A face of helices and neighbouring loops is the surface that this nanobody covers on its target, a zinc finger CGNR domain-containing protein.

Target sequence: MEATDHLRDSLAAAVALANTFGGEFAQGRIRPAGDEAGVEASLRLTTRRIPTIDLPTFAAGGRDLYAVLRLLLDGDTDAAADGVNALLESTRAAPRLVREGDALWHLHFVGPGVSAATGWIAELATAVAMLVGSDASRLRSCGADRCDNLFLDTTRSRTQRFCSTSCQNRSKVAAHRARRL

Starting nanobody: QVQLQESGGGLVQAGGSLKLSCTASGLGDLFFQMGWFRQIARKKREFVASILQYPGIKNYLDSVKGRFIISRDDAKNTLYLQMNSLKPEDTAVYYCAARGLDRKKGKKRLSYYWGQGTQVTVSS

Here is the predicted structure of the unmutated complex.
Amino acid sequence: MEATDHLRDSLAAAVALANTFGGEFAQGRIRPAGDEAGVEASLRLTTRRIPTIDLPTFAAGGRDLYAVLRLLLDGDTDAAADGVNALLESTRAAPRLVREGDALWHLHFVGPGVSAATGWIAELATAVAMLVGSDASRLRSCGADRCDNLFLDTTRSRTQRFCSTSCQNRSKVAAHRARRL
Amino acid sequence: QVQLQESGGGLVQAGGSLKLSCTASGLGDLFFQMGWFRQIARKKREFVASILQYPGIKNYLDSVKGRFIISRDDAKNTLYLQMNSLKPEDTAVYYCAARGLDRKKGKKRLSYYWGQGTQVTVSS
Repeated sequence: MEATDHLRDSLAAAVALANTFGGEFAQGRIRPAGDEAGVEASLRLTTRRIPTIDLPTFAAGGRDLYAVLRLLLDGDTDAAADGVNALLESTRAAPRLVREGDALWHLHFVGPGVSAATGWIAELATAVAMLVGSDASRLRSCGADRCDNLFLDTTRSRTQRFCSTSCQNRSKVAAHRARRL
Repeated sequence: QVQLQESGGGLVQAGGSLKLSCTASGLGDLFFQMGWFRQIARKKREFVASILQYPGIKNYLDSVKGRFIISRDDAKNTLYLQMNSLKPEDTAVYYCAARGLDRKKGKKRLSYYWGQGTQVTVSS
């Protein structure tokens, strides 16, 4: 039951889905409208089996996850917990042991009778719930202008300031120009 | 540019009802909470009710719970406060507020944006 790798992957997927549908700017431009490819890219961080994409469900879940993560980052853990608990309730998240064929039993956080999309939102919300209840200091906001992305700082020294190399490069170019002015 | 415009204030007898509206513009995906605050004369502004935009959680000041109902019409981008069983102590200036991402000074933090306020007066 050491869920460190799975939980880390699910949390990364939650942040990616949140960035797909939340915020105004991404990587220097107006955030592209979230689409099925964005959902697929997010889920591939934690699964190789992509469900049929119910875009409205993933869009709503992604916006919800973004809002909760922003509240958490701002230090309002009570509001973040309220939001996560509401999301867990609406998706009927529940711990269940599952297995395929003769594989070992493993733990999922999907209640009975929900769609695959709703089940994925439940799994991702559960990962965020565990972040709210633990050390959230690795959750960061991108330091670049015109980027509202969130990211998980996985560096040993906690030195990551940008969500991507693109934002890091954009920030270096902007700082260089400001010094010459 | 975020703009919040309240309406629906006025004079009402104790026990009566009043419905406040707040029409919002410029909210976009950056707003996570909306709510109502009030300022009773010679007192600090106090929380009345809020709604967490996603997934729609409502919270109330204990003294208004069961009497006030917050709601939002997403199609009209309008926040409401239905105030029932009004008491003289509900007399205040009521402010609409939104909580969203503020990028001023290069920091990305949540800030409150405020309307101009609308007067509610409850007479005995």

Residues are numbered sequentially along each chain, not by an antibody scheme. All structures and outcomes here come from computation, not from experiment. Each candidate makes one substitution in the best design so far, and only improvements are carried forward.

What does Lys108 to Leu do to affinity for the target?

It lowers predicted affinity sharply. In CDR3, Lys108 hydrogen-bonds to the target backbone at Cys142, Ala144 and Cys147. Leucine's side chain cannot do this, which may be why no reliable binding position emerges.

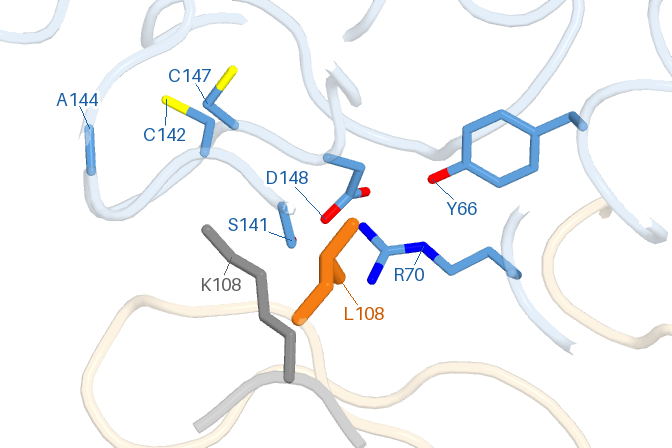
Lys108 to Leu on the earlier pose, near target Cys142, Ala144 and Cys147, with the old side chain gray, the new orange and target residues blue. Only one of the repeated predictions is pictured each time, with dashes for its possible hydrogen bonds; the description keeps to bonds found in a majority of the models.

Is it true that Leu101 to Arg would leave binding unaffected?

No, predicted binding drops steeply. Leu101 in CDR3 rests against target Arg70, and the candidate cannot be placed with confidence. Putting one positive charge beside another is a likely cause.

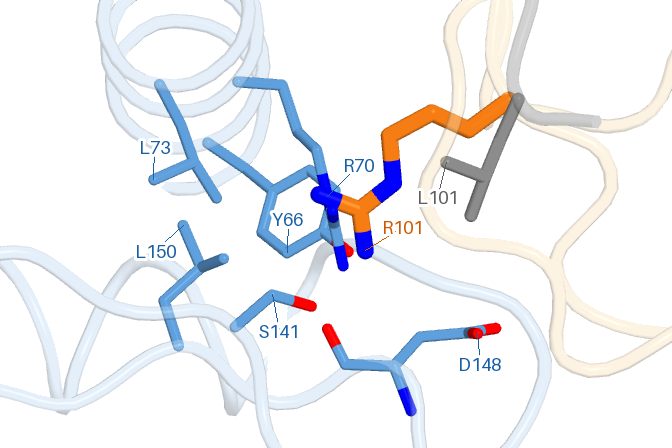
Leu101 to Arg on the earlier pose, near target Tyr66 and Arg70.

Is Leu30 to Phe an improvement over the best design so far?

No, it is predicted to be on par. Leu30 in CDR1 touches target Gly23 and Glu24. Phenylalanine keeps only Glu24, while binder Leu110 gains contact with target Arg70, apparently an even trade.

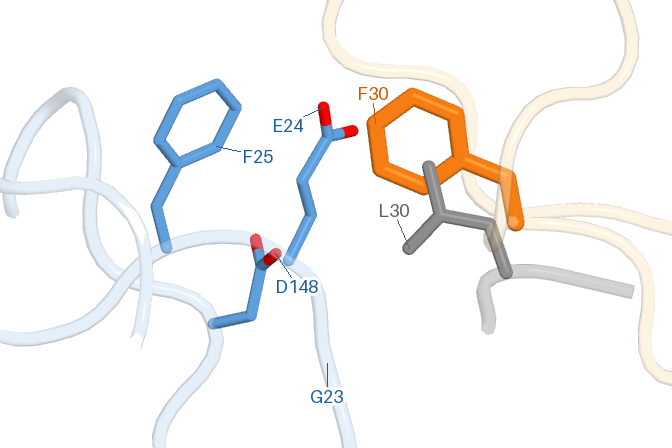
Leu30 to Phe, with target Gly23 and Glu24.

What is the call on Tyr54 to Ala: keep, cut or indifferent?

Indifferent; modelled binding is flat. Tyr54 in CDR2 lies against target Arg63 and Asp64, whereas alanine makes no lasting contact. The ring seems to contribute little.

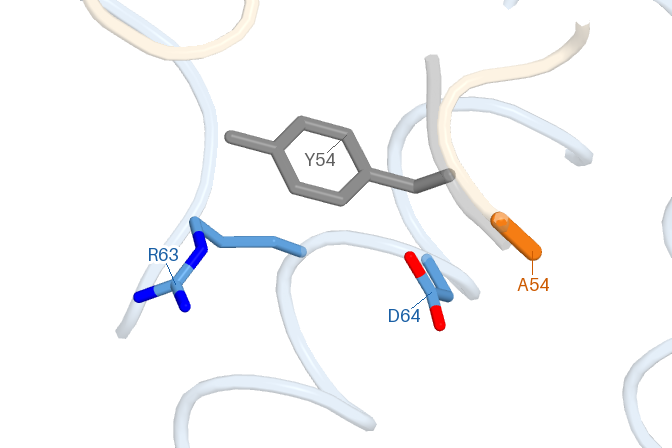
Tyr54 to Ala, with target Arg63 and Asp64.

How does Leu110 to His affect affinity?

Computed affinity falls a long way. Leu110 in CDR3 sits against target Leu71 and Asp74, and its backbone hydrogen-bonds to the latter. With histidine the docking is uncertain, suggesting that a polar ring suits this partly hydrophobic spot poorly.

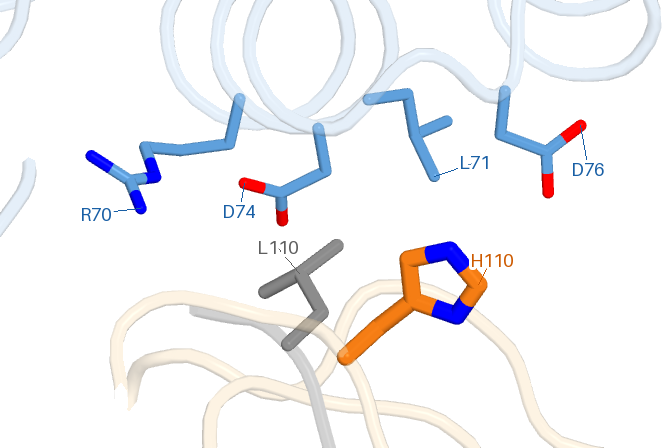
Leu110 to His, with target Leu71 and Asp74.

Would Ile57 to Ala leave binding as it is?

No, predicted binding rises, and Ala57 is carried forward. Ile57 in CDR2 presses on target Asp82 and Ala86, which alanine only grazes. However, binder Pro55 now meets target Asp64, and binder Asn59 hydrogen-bonds to target Asp82. Less bulk probably lets the loop settle against the helices.

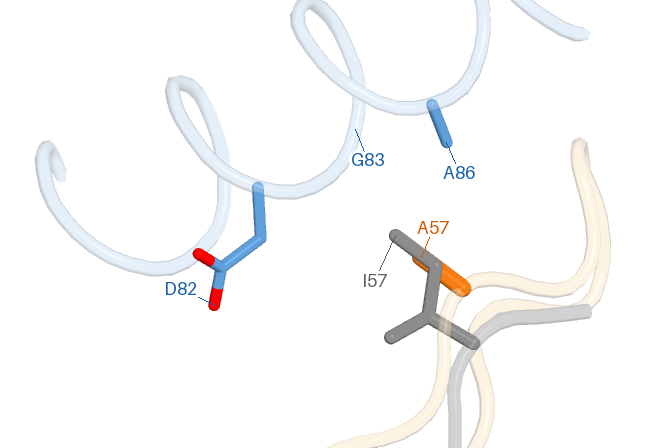
Ile57 to Ala, with target Asp82 and Ala86.

Does Arg103 to Asn improve on the best design so far?

No, the prediction is a large step backward. Arg103 in CDR3 forms salt bridges with target Glu24 and Asp148 and leans on Phe25. Short, neutral asparagine cannot form such bridges, which plausibly explains why the candidate finds no convincing fit.

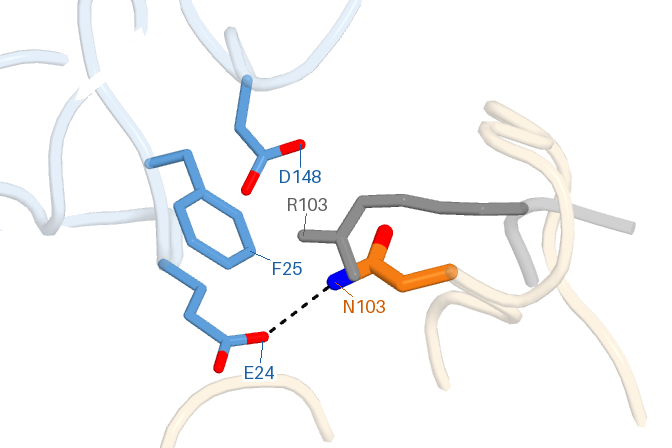
Arg103 to Asn, with target Glu24, Phe25 and Asp148.

With Ala57 in place, is Lys108 to Leu one to keep or cut?

Cut; expected binding is far worse. The lysine's bonds to the target's Cys142 loop give way to a backbone hydrogen bond to Arg70 and contact with Asp148. The nanobody shifts: its Phe32 leaves target Tyr66, and its Arg99 loses both a salt bridge to target Asp74 and contact with Asp76. In this design the lysine appears to anchor CDR3.

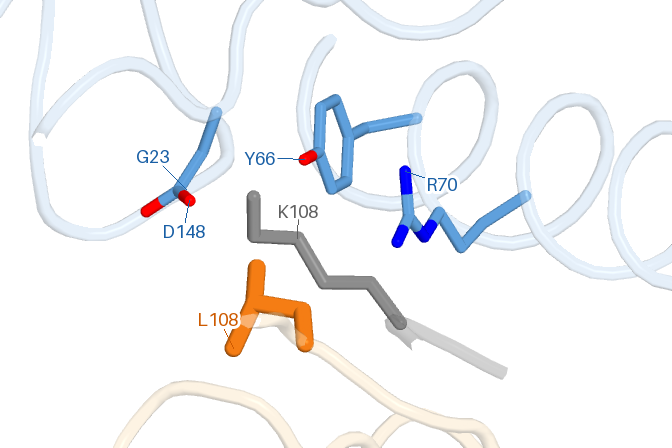
Lys108 to Leu near target Arg70 and Asp148, with the old binder laid onto the new pose.

What happens to affinity with Leu30 to Tyr?

It is predicted to fall. Tyrosine touches target Gly23 and Glu24 as leucine does, while binder Tyr54 loses target Asp64. Since the Tyr54 ring seemed dispensable earlier, these contacts do not clearly explain the drop.

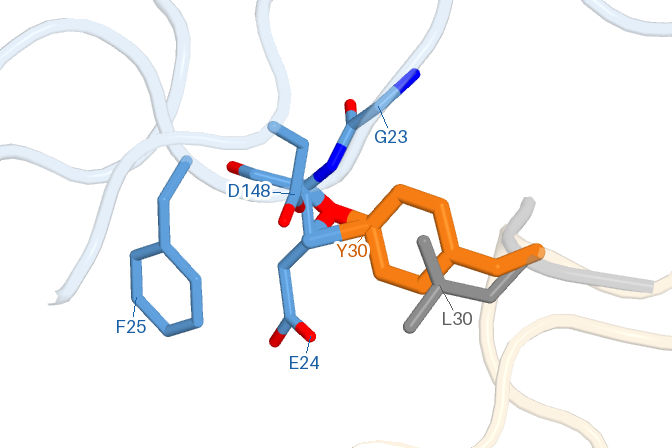
Leu30 to Tyr, with target Gly23 and Glu24.

Is binding unaffected by Pro55 to Leu?

No, modelled binding rises, and Leu55 stays. Pro55 in CDR2 contacts target Asp64, Gly83 and Leu87. Leucine instead reaches Ala60 and Gly61 and makes a backbone hydrogen bond to Asp64, perhaps using the amide hydrogen that proline lacks.

The nanobody also moves. Its Phe32 trades target Tyr66 for Leu71, its framework Phe47 meets target Asp82, and its Leu52 meets target Asp64. Binder Leu30 loses target Glu24, and binder Arg99 loses its bridge to target Asp74.

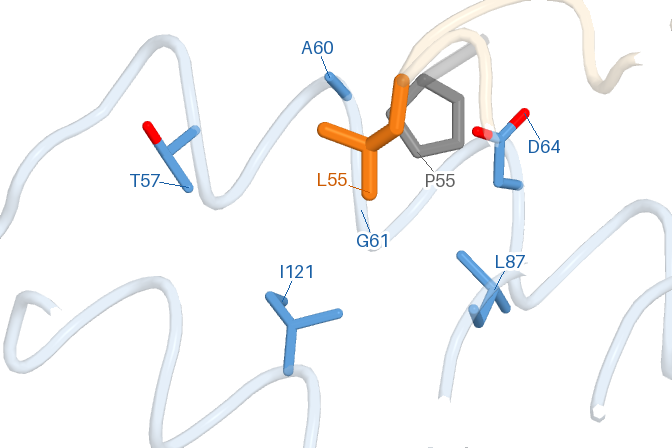
Pro55 to Leu near target Ala60, Gly61 and Asp64, with the old binder laid onto the new pose.

Is Lys108 to Leu an improvement on the design carrying Ala57 and Leu55?

Yes, a large predicted improvement, and it is carried forward. In the shifted pose, Lys108 no longer bonds to the target's Cys142 loop; it lies against target Glu24 and Asp148, with a backbone hydrogen bond to Arg70. Leucine keeps that bond and the Asp148 contact, and binder Leu30 regains target Glu24. The position's job seems to have changed to packing, so a substitution that fails in one pose can help in another.

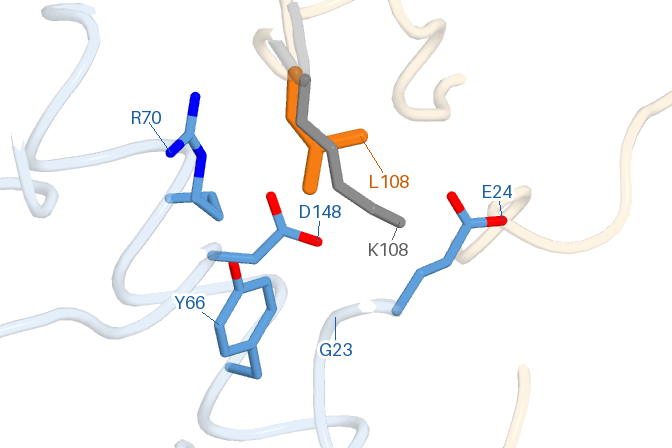
Lys108 to Leu, with target Glu24, Arg70 and Asp148.

Keep, cut or indifferent on Lys107 to Arg?

Indifferent; computed binding is about level. Lys107 in CDR3 hydrogen-bonds to the target backbone at Cys142, Gly143 and Ala144. Arginine keeps the Ala144 bond and rests on Gly143, so another positive hydrogen-bond donor seems to suffice.

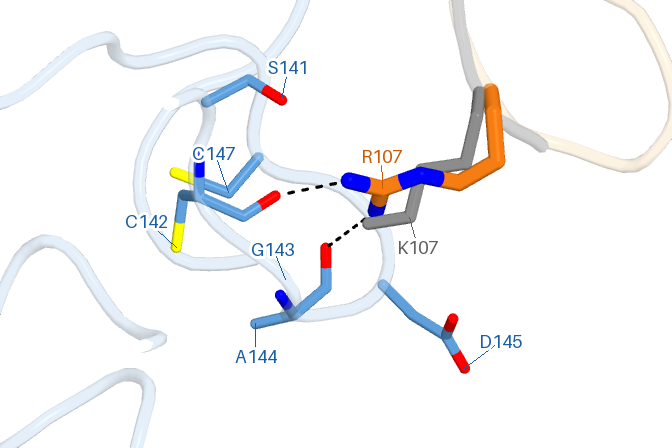
Lys107 to Arg, with target Cys142, Gly143 and Ala144.

What does Leu52 to Trp do to affinity?

It lowers the predicted affinity. Leu52 in CDR2 contacts target Asp64, Gly83 and Leu87; tryptophan trades Leu87 for Val68 and Leu71. Binder Arg99 gains target Leu71, but binder Phe47 and Asn59 lose target Asp82 and Ala86, respectively. The large ring may lift its neighbours off that helix.

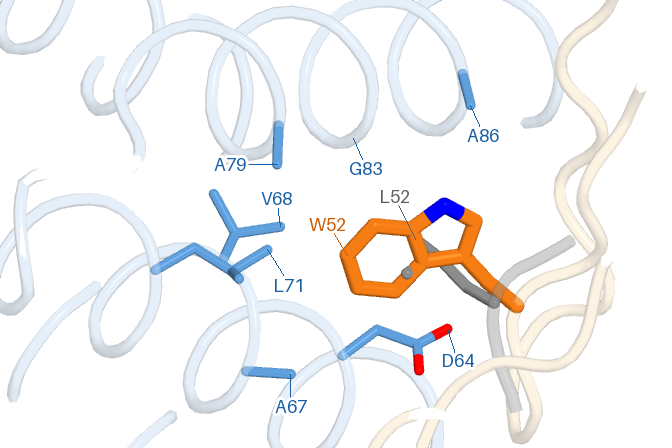
Leu52 to Trp, with target Asp64, Val68, Leu71 and Gly83.

Is it true that Tyr54 to Gly would leave binding unaffected?

Yes, predicted binding is essentially unchanged. Glycine gives up packing against target Ala60, Arg63 and Asp64 but keeps the backbone hydrogen bond to Asp64, which needs no side chain. Elsewhere, binder Leu30 gains target Gly23 and binder Phe47 loses target Asp82.

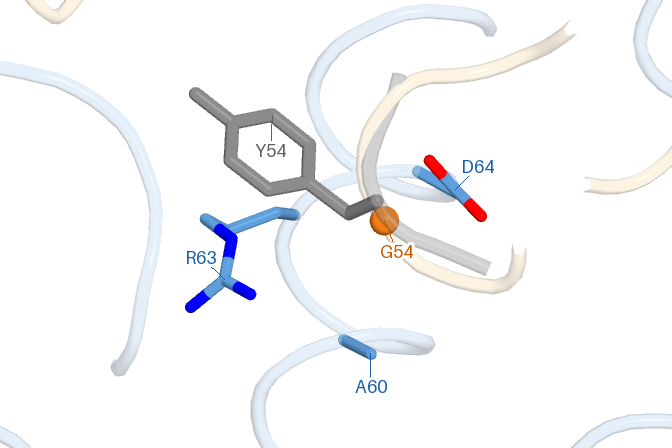
Tyr54 to Gly, with target Ala60, Arg63 and Asp64.

Is the Ala57 to Leu candidate better than the best design so far?

No, it is computed to be much worse. Ala57 now nestles against target Ala86 and Leu87, and leucine leaves the nanobody without a dependable pose. As with isoleucine, the likely trouble is lack of room.

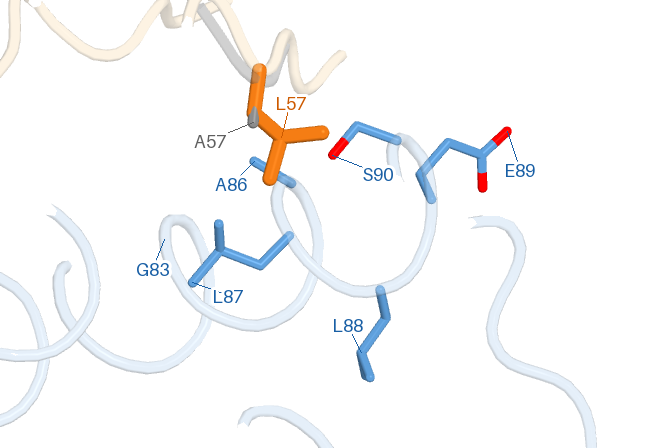
Ala57 to Leu on the earlier pose, near target Ala86 and Leu87.

What is the call on Leu52 to Ile?

Cut; predicted binding worsens greatly. Isoleucine keeps target Asp64 and Gly83 but loses Leu87. Binder Leu55 gains packing against target Asp64, while binder Phe47 and Asn59 lose their contacts, as with tryptophan. Branching nearer the backbone may disturb the fit, though the contacts do not explain why it costs so much.

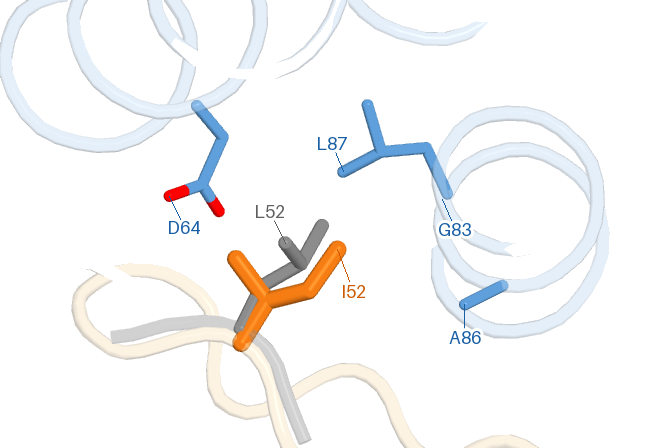
Leu52 to Ile, with target Asp64, Gly83 and Leu87.

How does affinity respond to Lys107 to Trp?

It is expected to drop. Tryptophan lies against target Gly143 and Ala144 but makes none of lysine's hydrogen bonds to that loop. Packing appears to be a poor replacement for them.

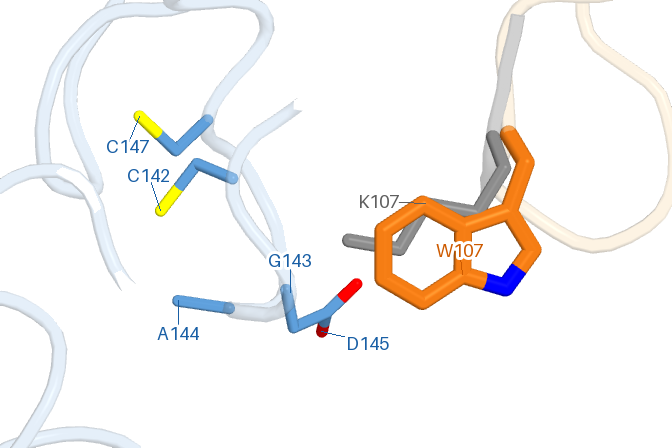
Lys107 to Trp, with target Cys142, Gly143 and Ala144.

Would binding stay the same with Arg103 to Lys?

No, modelled binding drops. Lysine keeps the salt bridge to target Glu24 but loses Asp148 and Phe25. Binder Leu30 also loses target Glu24, and binder Lys107 its bond to target Gly143. Charge alone seems insufficient, probably because spanning both acids takes arginine's broad guanidinium group.

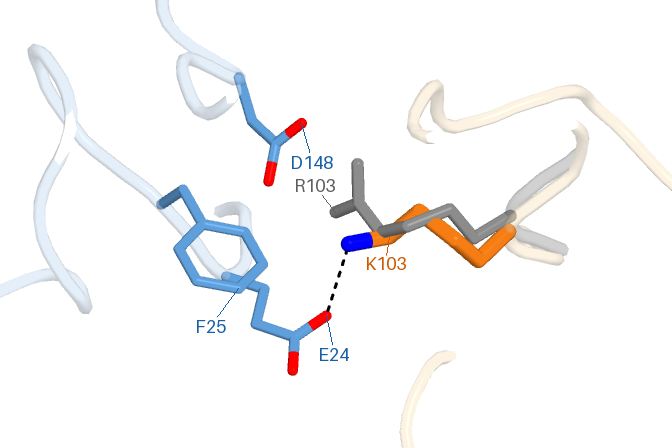
Arg103 to Lys, with target Glu24, Phe25 and Asp148.

Which design comes out best?

The one combining Ile57 to Ala, Pro55 to Leu and Lys108 to Leu. It is predicted to bind far better than the start, with a confidently modelled interface.

Final sequence: QVQLQESGGGLVQAGGSLKLSCTASGLGDLFFQMGWFRQIARKKREFVASILQYLGAKNYLDSVKGRFIISRDDAKNTLYLQMNSLKPEDTAVYYCAARGLDRKKGKLRLSYYWGQGTQVTVSS

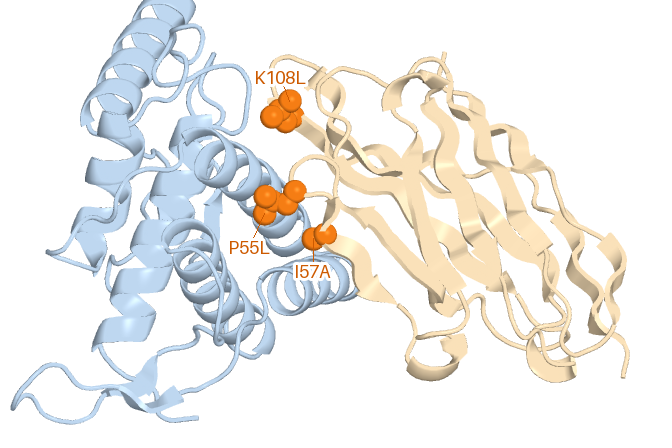
The final complex, with the target pale blue, the binder pale orange and the substituted side chains as orange spheres.

What does this target want from a binder?

In CDR3, the predictions favor arginine at 103 to bridge target Glu24 and Asp148, and lysine or arginine at 107 for the target backbone around Ala144. They favor leucine at 101 and 110 over the charged or polar replacement tried at each. Position 108 depends on context: lysine while it bonds to the target loop, leucine once Leu55 has shifted the pose.

In CDR2, they favor a close fit against the helices, with leucine at 52 and 55 and a small alanine at 57. The side chain at 54 matters little, and aromatic rings at 30 in CDR1 bring no gain. They argue against bulk at 57, tryptophan at 52 or 107, isoleucine at 52, and even a conservative lysine at 103.